# Reading a minibinder's interface with a LOG family protein

The target, a LOG family protein from Chloroflexota: MIKTVAVYGSSIVQPHEADYIAAYQVGKLLAQAGYNVMTGGYAGIMGAASQGAAEVGGHVIGVTTTAFDNGRGDGFKANQWVVDEIRHPTLRERLLHLVLEADAYVVMPGGLGTLHELITVWELMRVGDIPRRPLICYGTYWDNMLEPIHHSPYIRKEAWQLLLYAHQPQDVIDLLQLKGSPA

The starting design, a 66-residue minibinder: NAEELRMKIAKLKMILTATQMSASVLRDKNDKGPSPKLTRRVENLEELAAGLIDMIGATKAELAAQ

Predicted starting complex, target first:
Amino acid sequence: MIKTVAVYGSSIVQPHEADYIAAYQVGKLLAQAGYNVMTGGYAGIMGAASQGAAEVGGHVIGVTTTAFDNGRGDGFKANQWVVDEIRHPTLRERLLHLVLEADAYVVMPGGLGTLHELITVWELMRVGDIPRRPLICYGTYWDNMLEPIHHSPYIRKEAWQLLLYAHQPQDVIDLLQLKGSPA
Amino acid sequence: NAEELRMKIAKLKMILTATQMSASVLRDKNDKGPSPKLTRRVENLEELAAGLIDMIGATKAELAAQ
């Protein structure tokens, strides 16, 4: 059974940008479908998905870290829509929570941190350290980003089957309901 | 063309860095609670990283031939 869906993505995308709007709609649809929405708790895609879910009464989880509290740019606080903040002392523990404590994953466009999350989930699922959960890449961004390794001899064809692709917000819900909880 | 090769190198470097970061996280977890499964995951990511280093080198050579 899928209860909690993690949404990963760019921390710097702005509200007027298409990727923000898409993440907002994804968060809204996830909450309307009864899923908890879990993010890294900060801005950008994390804020967008949190906002979309919160505005329709969804349960919003933010997984933050005291490693960002060092006073340097005090804007590293959970976004205003996070009602259930889970704090970790290290970036590594925060990442592992985002990976291990979700039942499914939506990977919106993003940078190195988002790719780090994607690769970690992908490797752990590939060999069965975590269950095979829906791992949904949003849009054409990740297809283009991963293209250089598509024919790598170090990645078996079966591994690529773990990546699902959504091209609009409703596709995310459809893929989650098709793949459903294995329970 | 040269612009496509430069973009490919940039993508490969980003994937390499993310792969190395993932290997580091799992290595730390394995050190704190060793398991054969985690050891295998770290090895798999390190093999992927080695392959990415080779692909970057080959792509740089191709760019230089432009």

Two binder helices lie against a largely helical site, with a nonpolar stretch around L112, L115, P148 and I149 and charged groups at R92, E123 and D129. Residues numbered 92 and above are the target's; lower numbers are the binder's.

Every structure and effect here comes from comparing computer predictions, not from measurement. Each design is judged against the parent sequence, the best so far.

## 1. K11->R, L12->F, S24->I

In helix 1, K11 hydrogen-bonds to the target's N144 backbone and touches M145 and P148. L12 rests on P148, and S24 hydrogen-bonds to R92. Would this trio improve predicted binding?

Result: No, a major setback. No reliable binding arrangement emerges, and this design cannot separate the three effects.

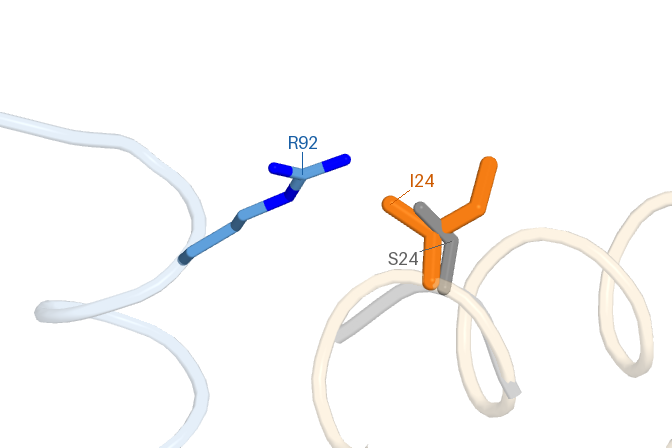
S24->I near R92, overlaid on the parent's pose, with the old side chain gray, the new orange and target residues blue. Dashes in these pictures mark polar contacts in a single prediction; only those that persist from model to model count as bonds in the text.

## 2. M55->T

M55, in helix 2, lies against the target's I149. With threonine, is predicted binding tightened or loosened?

Result: Greatly loosened, by the look of it. The binder's placement becomes uncertain. Short, polar threonine probably cannot replace methionine's nonpolar reach.

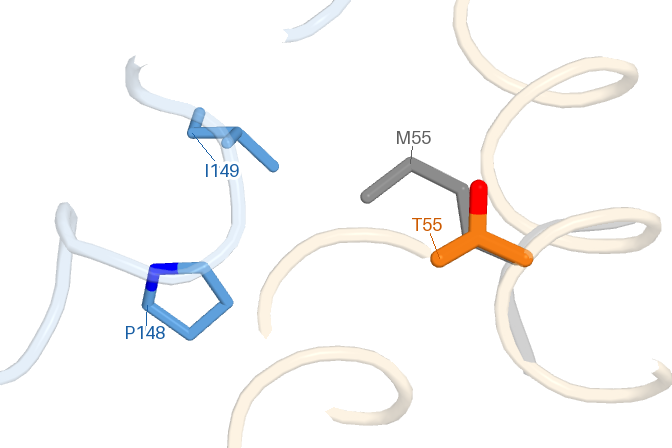
M55->T with target P148 and I149.

## 3. L45->T

L45, in helix 2, leans on the target's E123. Does threonine weaken predicted binding?

Result: Yes, severely, leaving no dependable pose. Threonine offers less nonpolar surface and suits helices less well; either could matter.

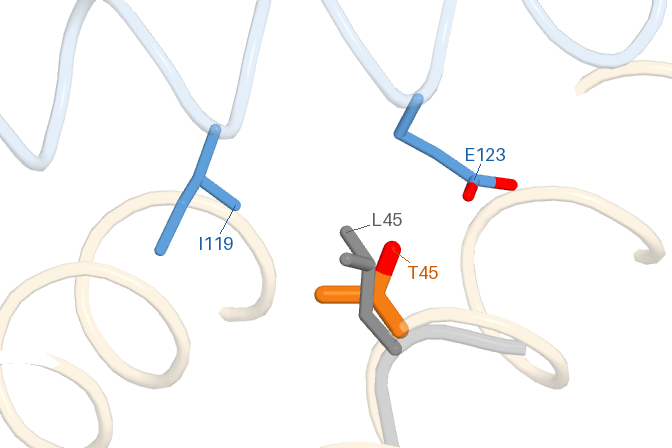
L45->T near target I119 and E123, overlaid on the parent's pose.

## 4. K11->I, D28->A, G51->F

K11 meets the target's N144, M145 and P148, while D28 forms a salt bridge with R92. G51, in helix 2, grazes Y154. Should we expect a boost?

Result: No, expect a steep decline, with no convincing complex. Lost polar bonds or crowding by phenylalanine could be responsible, but none is tested alone.

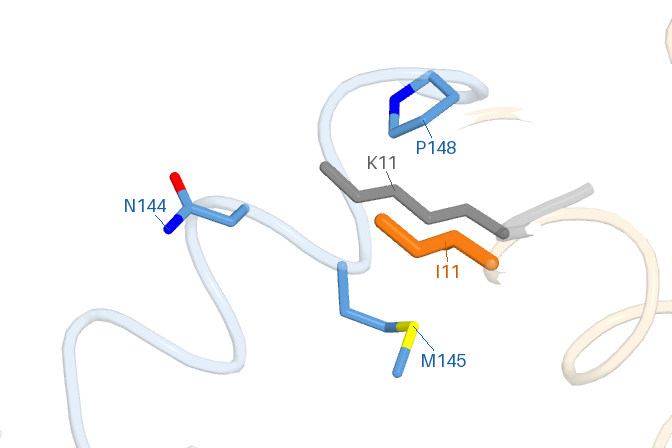
K11->I with target N144, M145 and P148.

## 5. L12->F

What happens to predicted binding when only L12, resting on the target's P148, becomes phenylalanine?

Result: It deteriorates sharply, and the pose becomes unreliable. The rigid ring may be too bulky here. This substitution could by itself account for design 1.

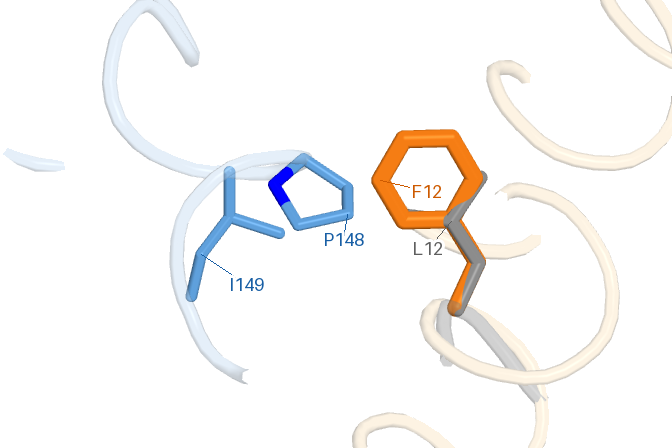
L12->F near target P148 and I149, overlaid on the parent's pose.

## 6. P36->G

P36, in helix 2, has no lasting contact with the target. Would glycine improve predicted binding?

Result: Yes, a large improvement, and this becomes the parent sequence. G36 makes no steady contact either, but S22 and L26 now press on the target's T120, and V25 gains a backbone hydrogen bond with R92. The S24–R92 bond and the K29–L96 and R41–E123 contacts disappear. Removing proline's rigid ring may let the helices settle differently.

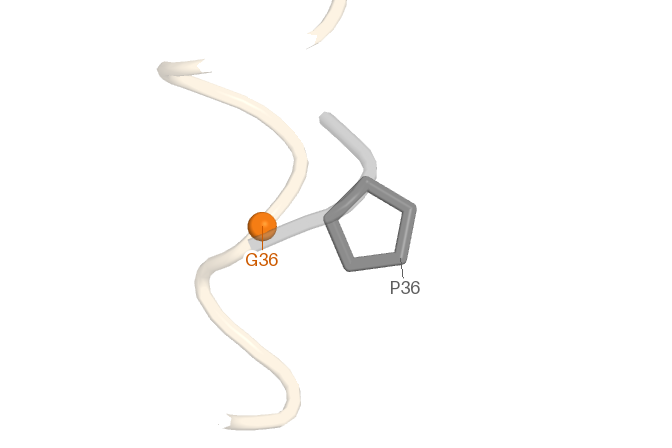
P36->G, with the old binder overlaid on the new pose and no target residue close enough to draw.

## 7. E47->D

E47, in helix 2, only brushes the target's Y154. With aspartate, is predicted binding tightened or loosened?

Result: Seemingly neither, so E47 stays. Aspartate keeps the charge and the glancing contact, suggesting that length matters little here. L26 loses its contact with T120.

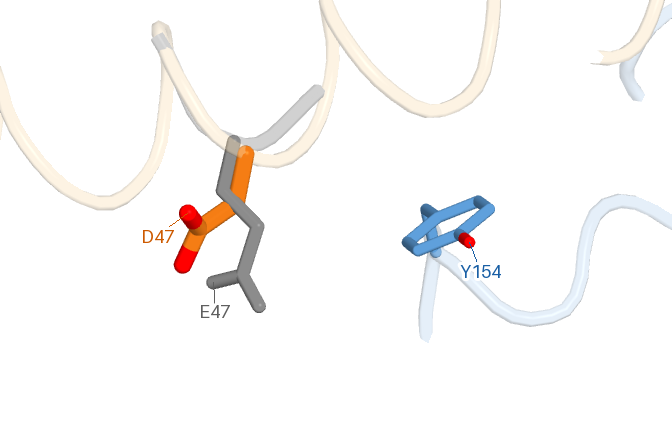
E47->D with target Y154.

## 8. L38->A

L38, in helix 2, skims the target's L124 and D129. Does alanine weaken predicted binding?

Result: No, binding looks unaffected, and the parent sequence stands. A38 has no consistent contact, so leucine's light touch apparently contributes little.

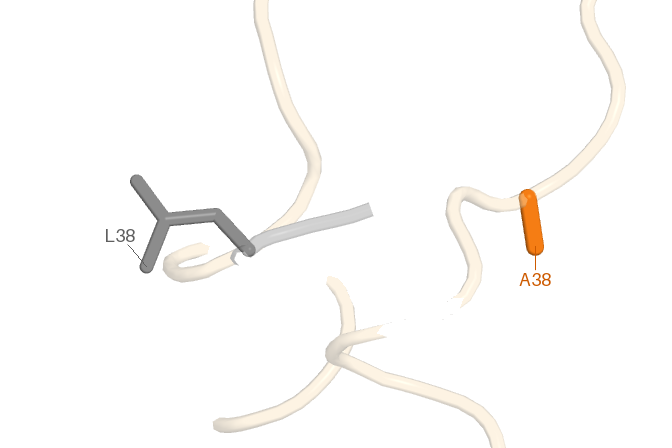
L38->A, with the old binder overlaid on the new pose and no target residue close enough to draw.

## 9. K8->A

K8, early in helix 1, lies against the target's P148. Should we expect alanine to boost binding?

Result: No, expect a decline. A8 scarcely reaches P148, I15 trades L146 for L115, and S22 and L26 lose packing against T120, although K11 gains some against N144. Lysine's long carbon chain probably covers the proline as a methyl group cannot.

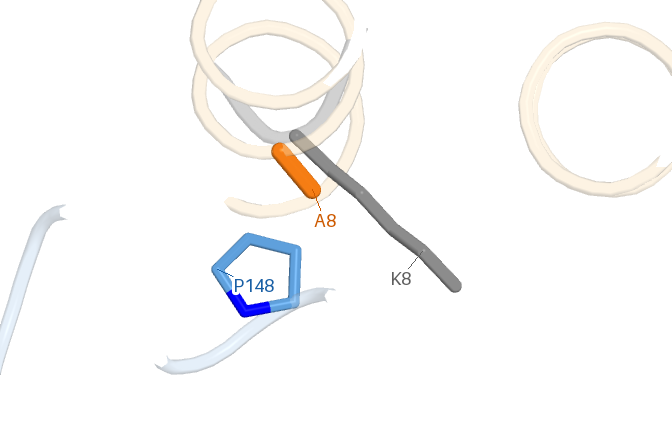
K8->A with target P148.

## 10. M21->L

M21, in helix 1, touches the target's L112 and H116, and its backbone hydrogen-bonds to H116. What happens to predicted binding with leucine?

Result: It probably stays level, and the substitution is not kept. Leucine, similarly nonpolar, preserves all these contacts.

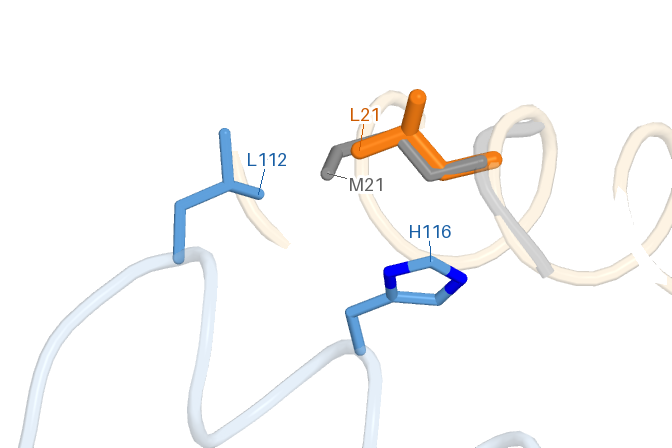
M21->L with target L112 and H116.

## 11. M21->A, S24->A, R41->A

M21 meets the target's L112 and H116, while S24 now lacks a steady partner. R41, in helix 2, touches V127 and forms a salt bridge with D129. Would three alanines improve predicted binding?

Result: Yes, an improvement, giving a new parent sequence. A21 releases L112 but keeps its H116 contacts, A24 grazes R92, and A41 sits against E123 and V127. K29 regains L96 and L38 meets D129, while the contacts gained in design 6 disappear.

Small, helix-favoring side chains may allow a snugger fit, though no single substitution can take the credit.

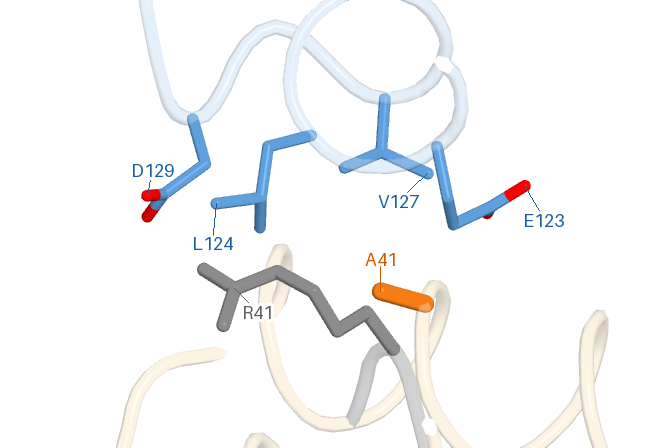
R41->A with target E123, L124, V127 and D129.

## 12. L12->M, S22->D, K37->T

L12 rests on the target's P148. S22, in helix 1, hydrogen-bonds to T120 and, through its backbone, to H116. K37, in helix 2, touches G128 and D129 and bonds to the G128 backbone. With these substitutions, is predicted binding tightened or loosened?

Result: Greatly loosened, it appears, with no trustworthy pose. Burying a charge at position 22 or shortening position 37 could be costly, but the effects are entangled.

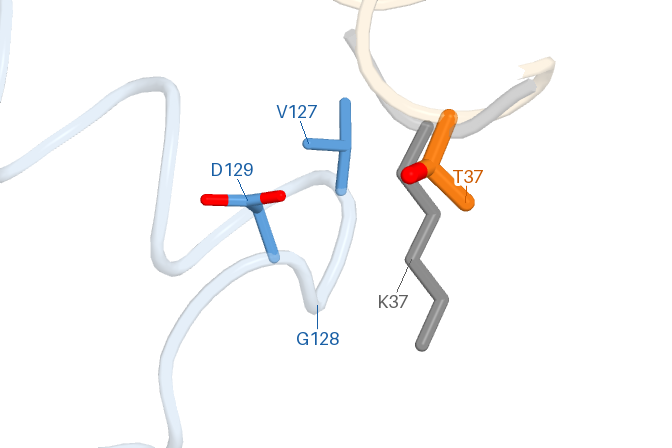
K37->T near target V127, G128 and D129, overlaid on the parent's pose.

## 13. L26->F

L26, in helix 1, contacts the target's L124. Does phenylalanine weaken predicted binding?

Result: No, binding looks unaffected, and L26 stays. The ring reaches T120 and E123 as well as L124. Nearby, A18 and S22 gain contacts with H116 and R40 bonds to the V127 backbone, while A21 loses its H116 bond and L38 leaves D129. Gains and losses may cancel.

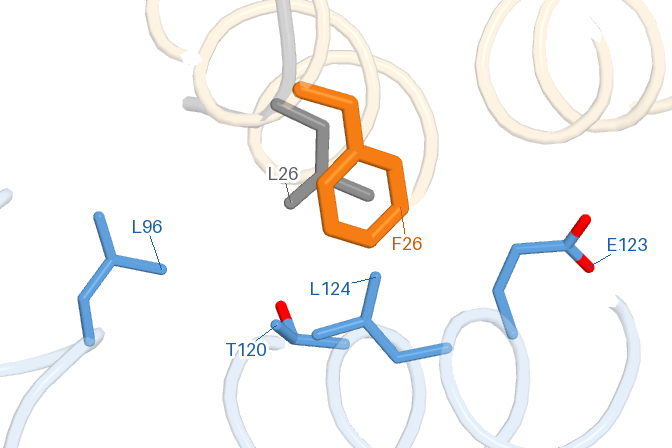
L26->F with target L96, T120, E123 and L124.

## 14. L12->I, K37->R, R40->A

L12 touches the target's P148, K37 holds the G128–D129 loop, and R40, in helix 2, lies on V127. Should we expect a boost?

Result: No, expect no real change; the parent sequence stands. I12 and R37 preserve their predecessors' contacts, plausibly through similar chemistry. A40 only brushes E123 and V127, while I15 picks up L115.

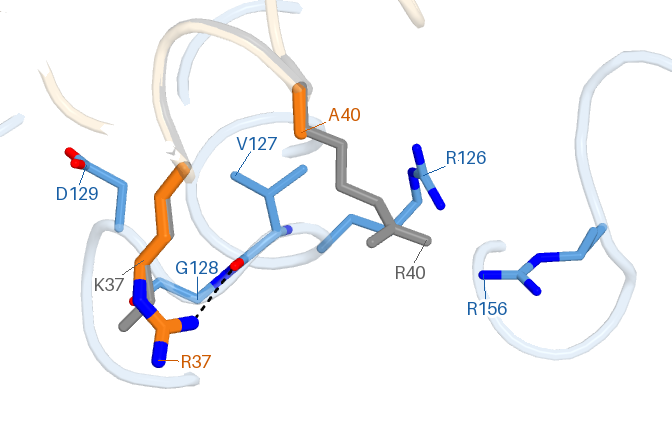
K37->R and R40->A with target R126, V127, G128, D129 and R156.

## 15. L45->M

What happens to predicted binding when L45, against the target's E123, becomes methionine?

Result: It probably stays level, so leucine remains. M45 keeps E123 and also reaches I119. Taken with design 3, this suggests the position needs a sizable, nonpolar, helix-friendly side chain.

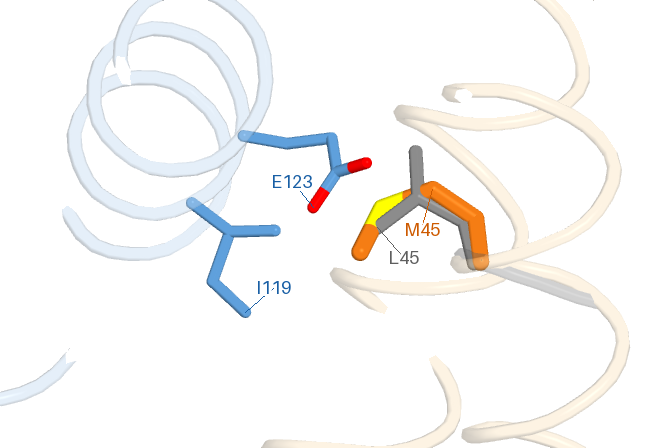
L45->M with target I119 and E123.

## 16. S22->N

S22 hydrogen-bonds to the target's T120 and, through its backbone, H116. Would asparagine improve predicted binding?

Result: No, a major setback, with no credible pose. The space probably fits serine's small hydroxyl but nothing as large as asparagine. The similarly sized aspartate in design 12 may meet the same limit.

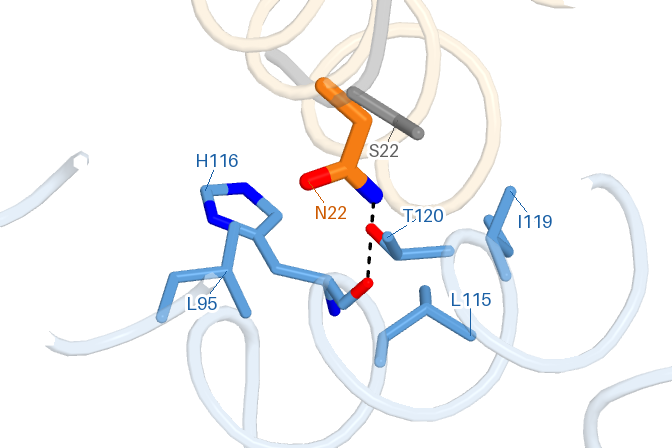
S22->N with target L95, L115, H116, I119 and T120.

## 17. A41->N

A41 sits against the target's E123 and V127. With asparagine, is predicted binding tightened or loosened?

Result: Loosened, by the look of it. N41 keeps E123 and hydrogen-bonds to D129, but leaves V127, while K37 and L38 lose their packing against D129. The new bond apparently does not repay the lost fit.

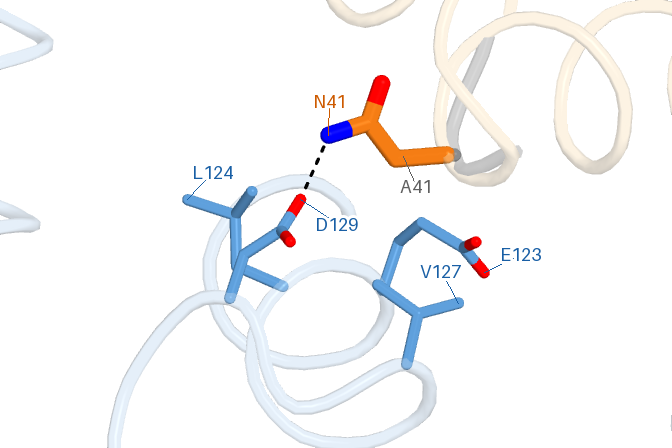
A41->N with target E123, L124, V127 and D129.

## What this target wants

Design 11 is the best overall, carrying M21->A, S24->A, P36->G and R41->A. Its interface is confidently modelled, and its predicted binding is far better than the starting design's.

Its sequence: NAEELRMKIAKLKMILTATQASAAVLRDKNDKGPSGKLTRAVENLEELAAGLIDMIGATKAELAAQ

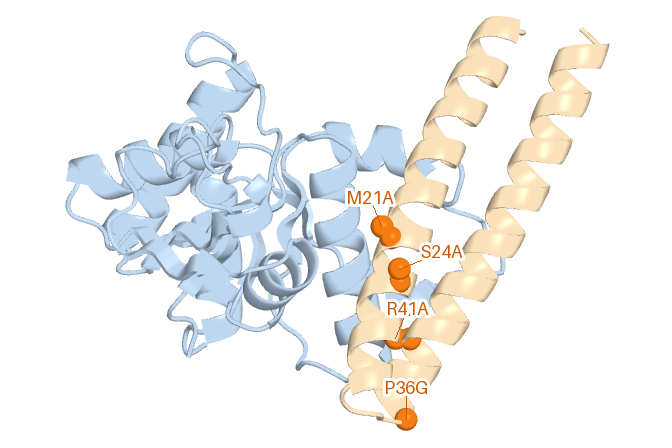
The final complex, with the target pale blue, the binder pale orange and side chains that differ from the start as orange spheres.

The predictions favor nonpolar coverage of the target's P148–I149 region: long K8, aliphatic position 12 and methionine at 55. K11, M14, I15, A18 and V25 also line the interface, though none is tested alone. At its center, the models favor small S22 bonding to H116 and T120, with leucine or methionine at 45 against E123.

Toward the target's V127–D129 stretch, they favor glycine over proline at 36, alanine over asparagine at 41, and accept lysine or arginine at 37. Alanines at 21, 24 and 41 help as a group, while positions 26, 38 and 47 tolerate the substitutions tried.

The predictions argue against alanine at 8, phenylalanine at 12, asparagine at 22 and threonine at 45 or 55. Extra contacts alone, as at 26 and 45, bring no predicted gain.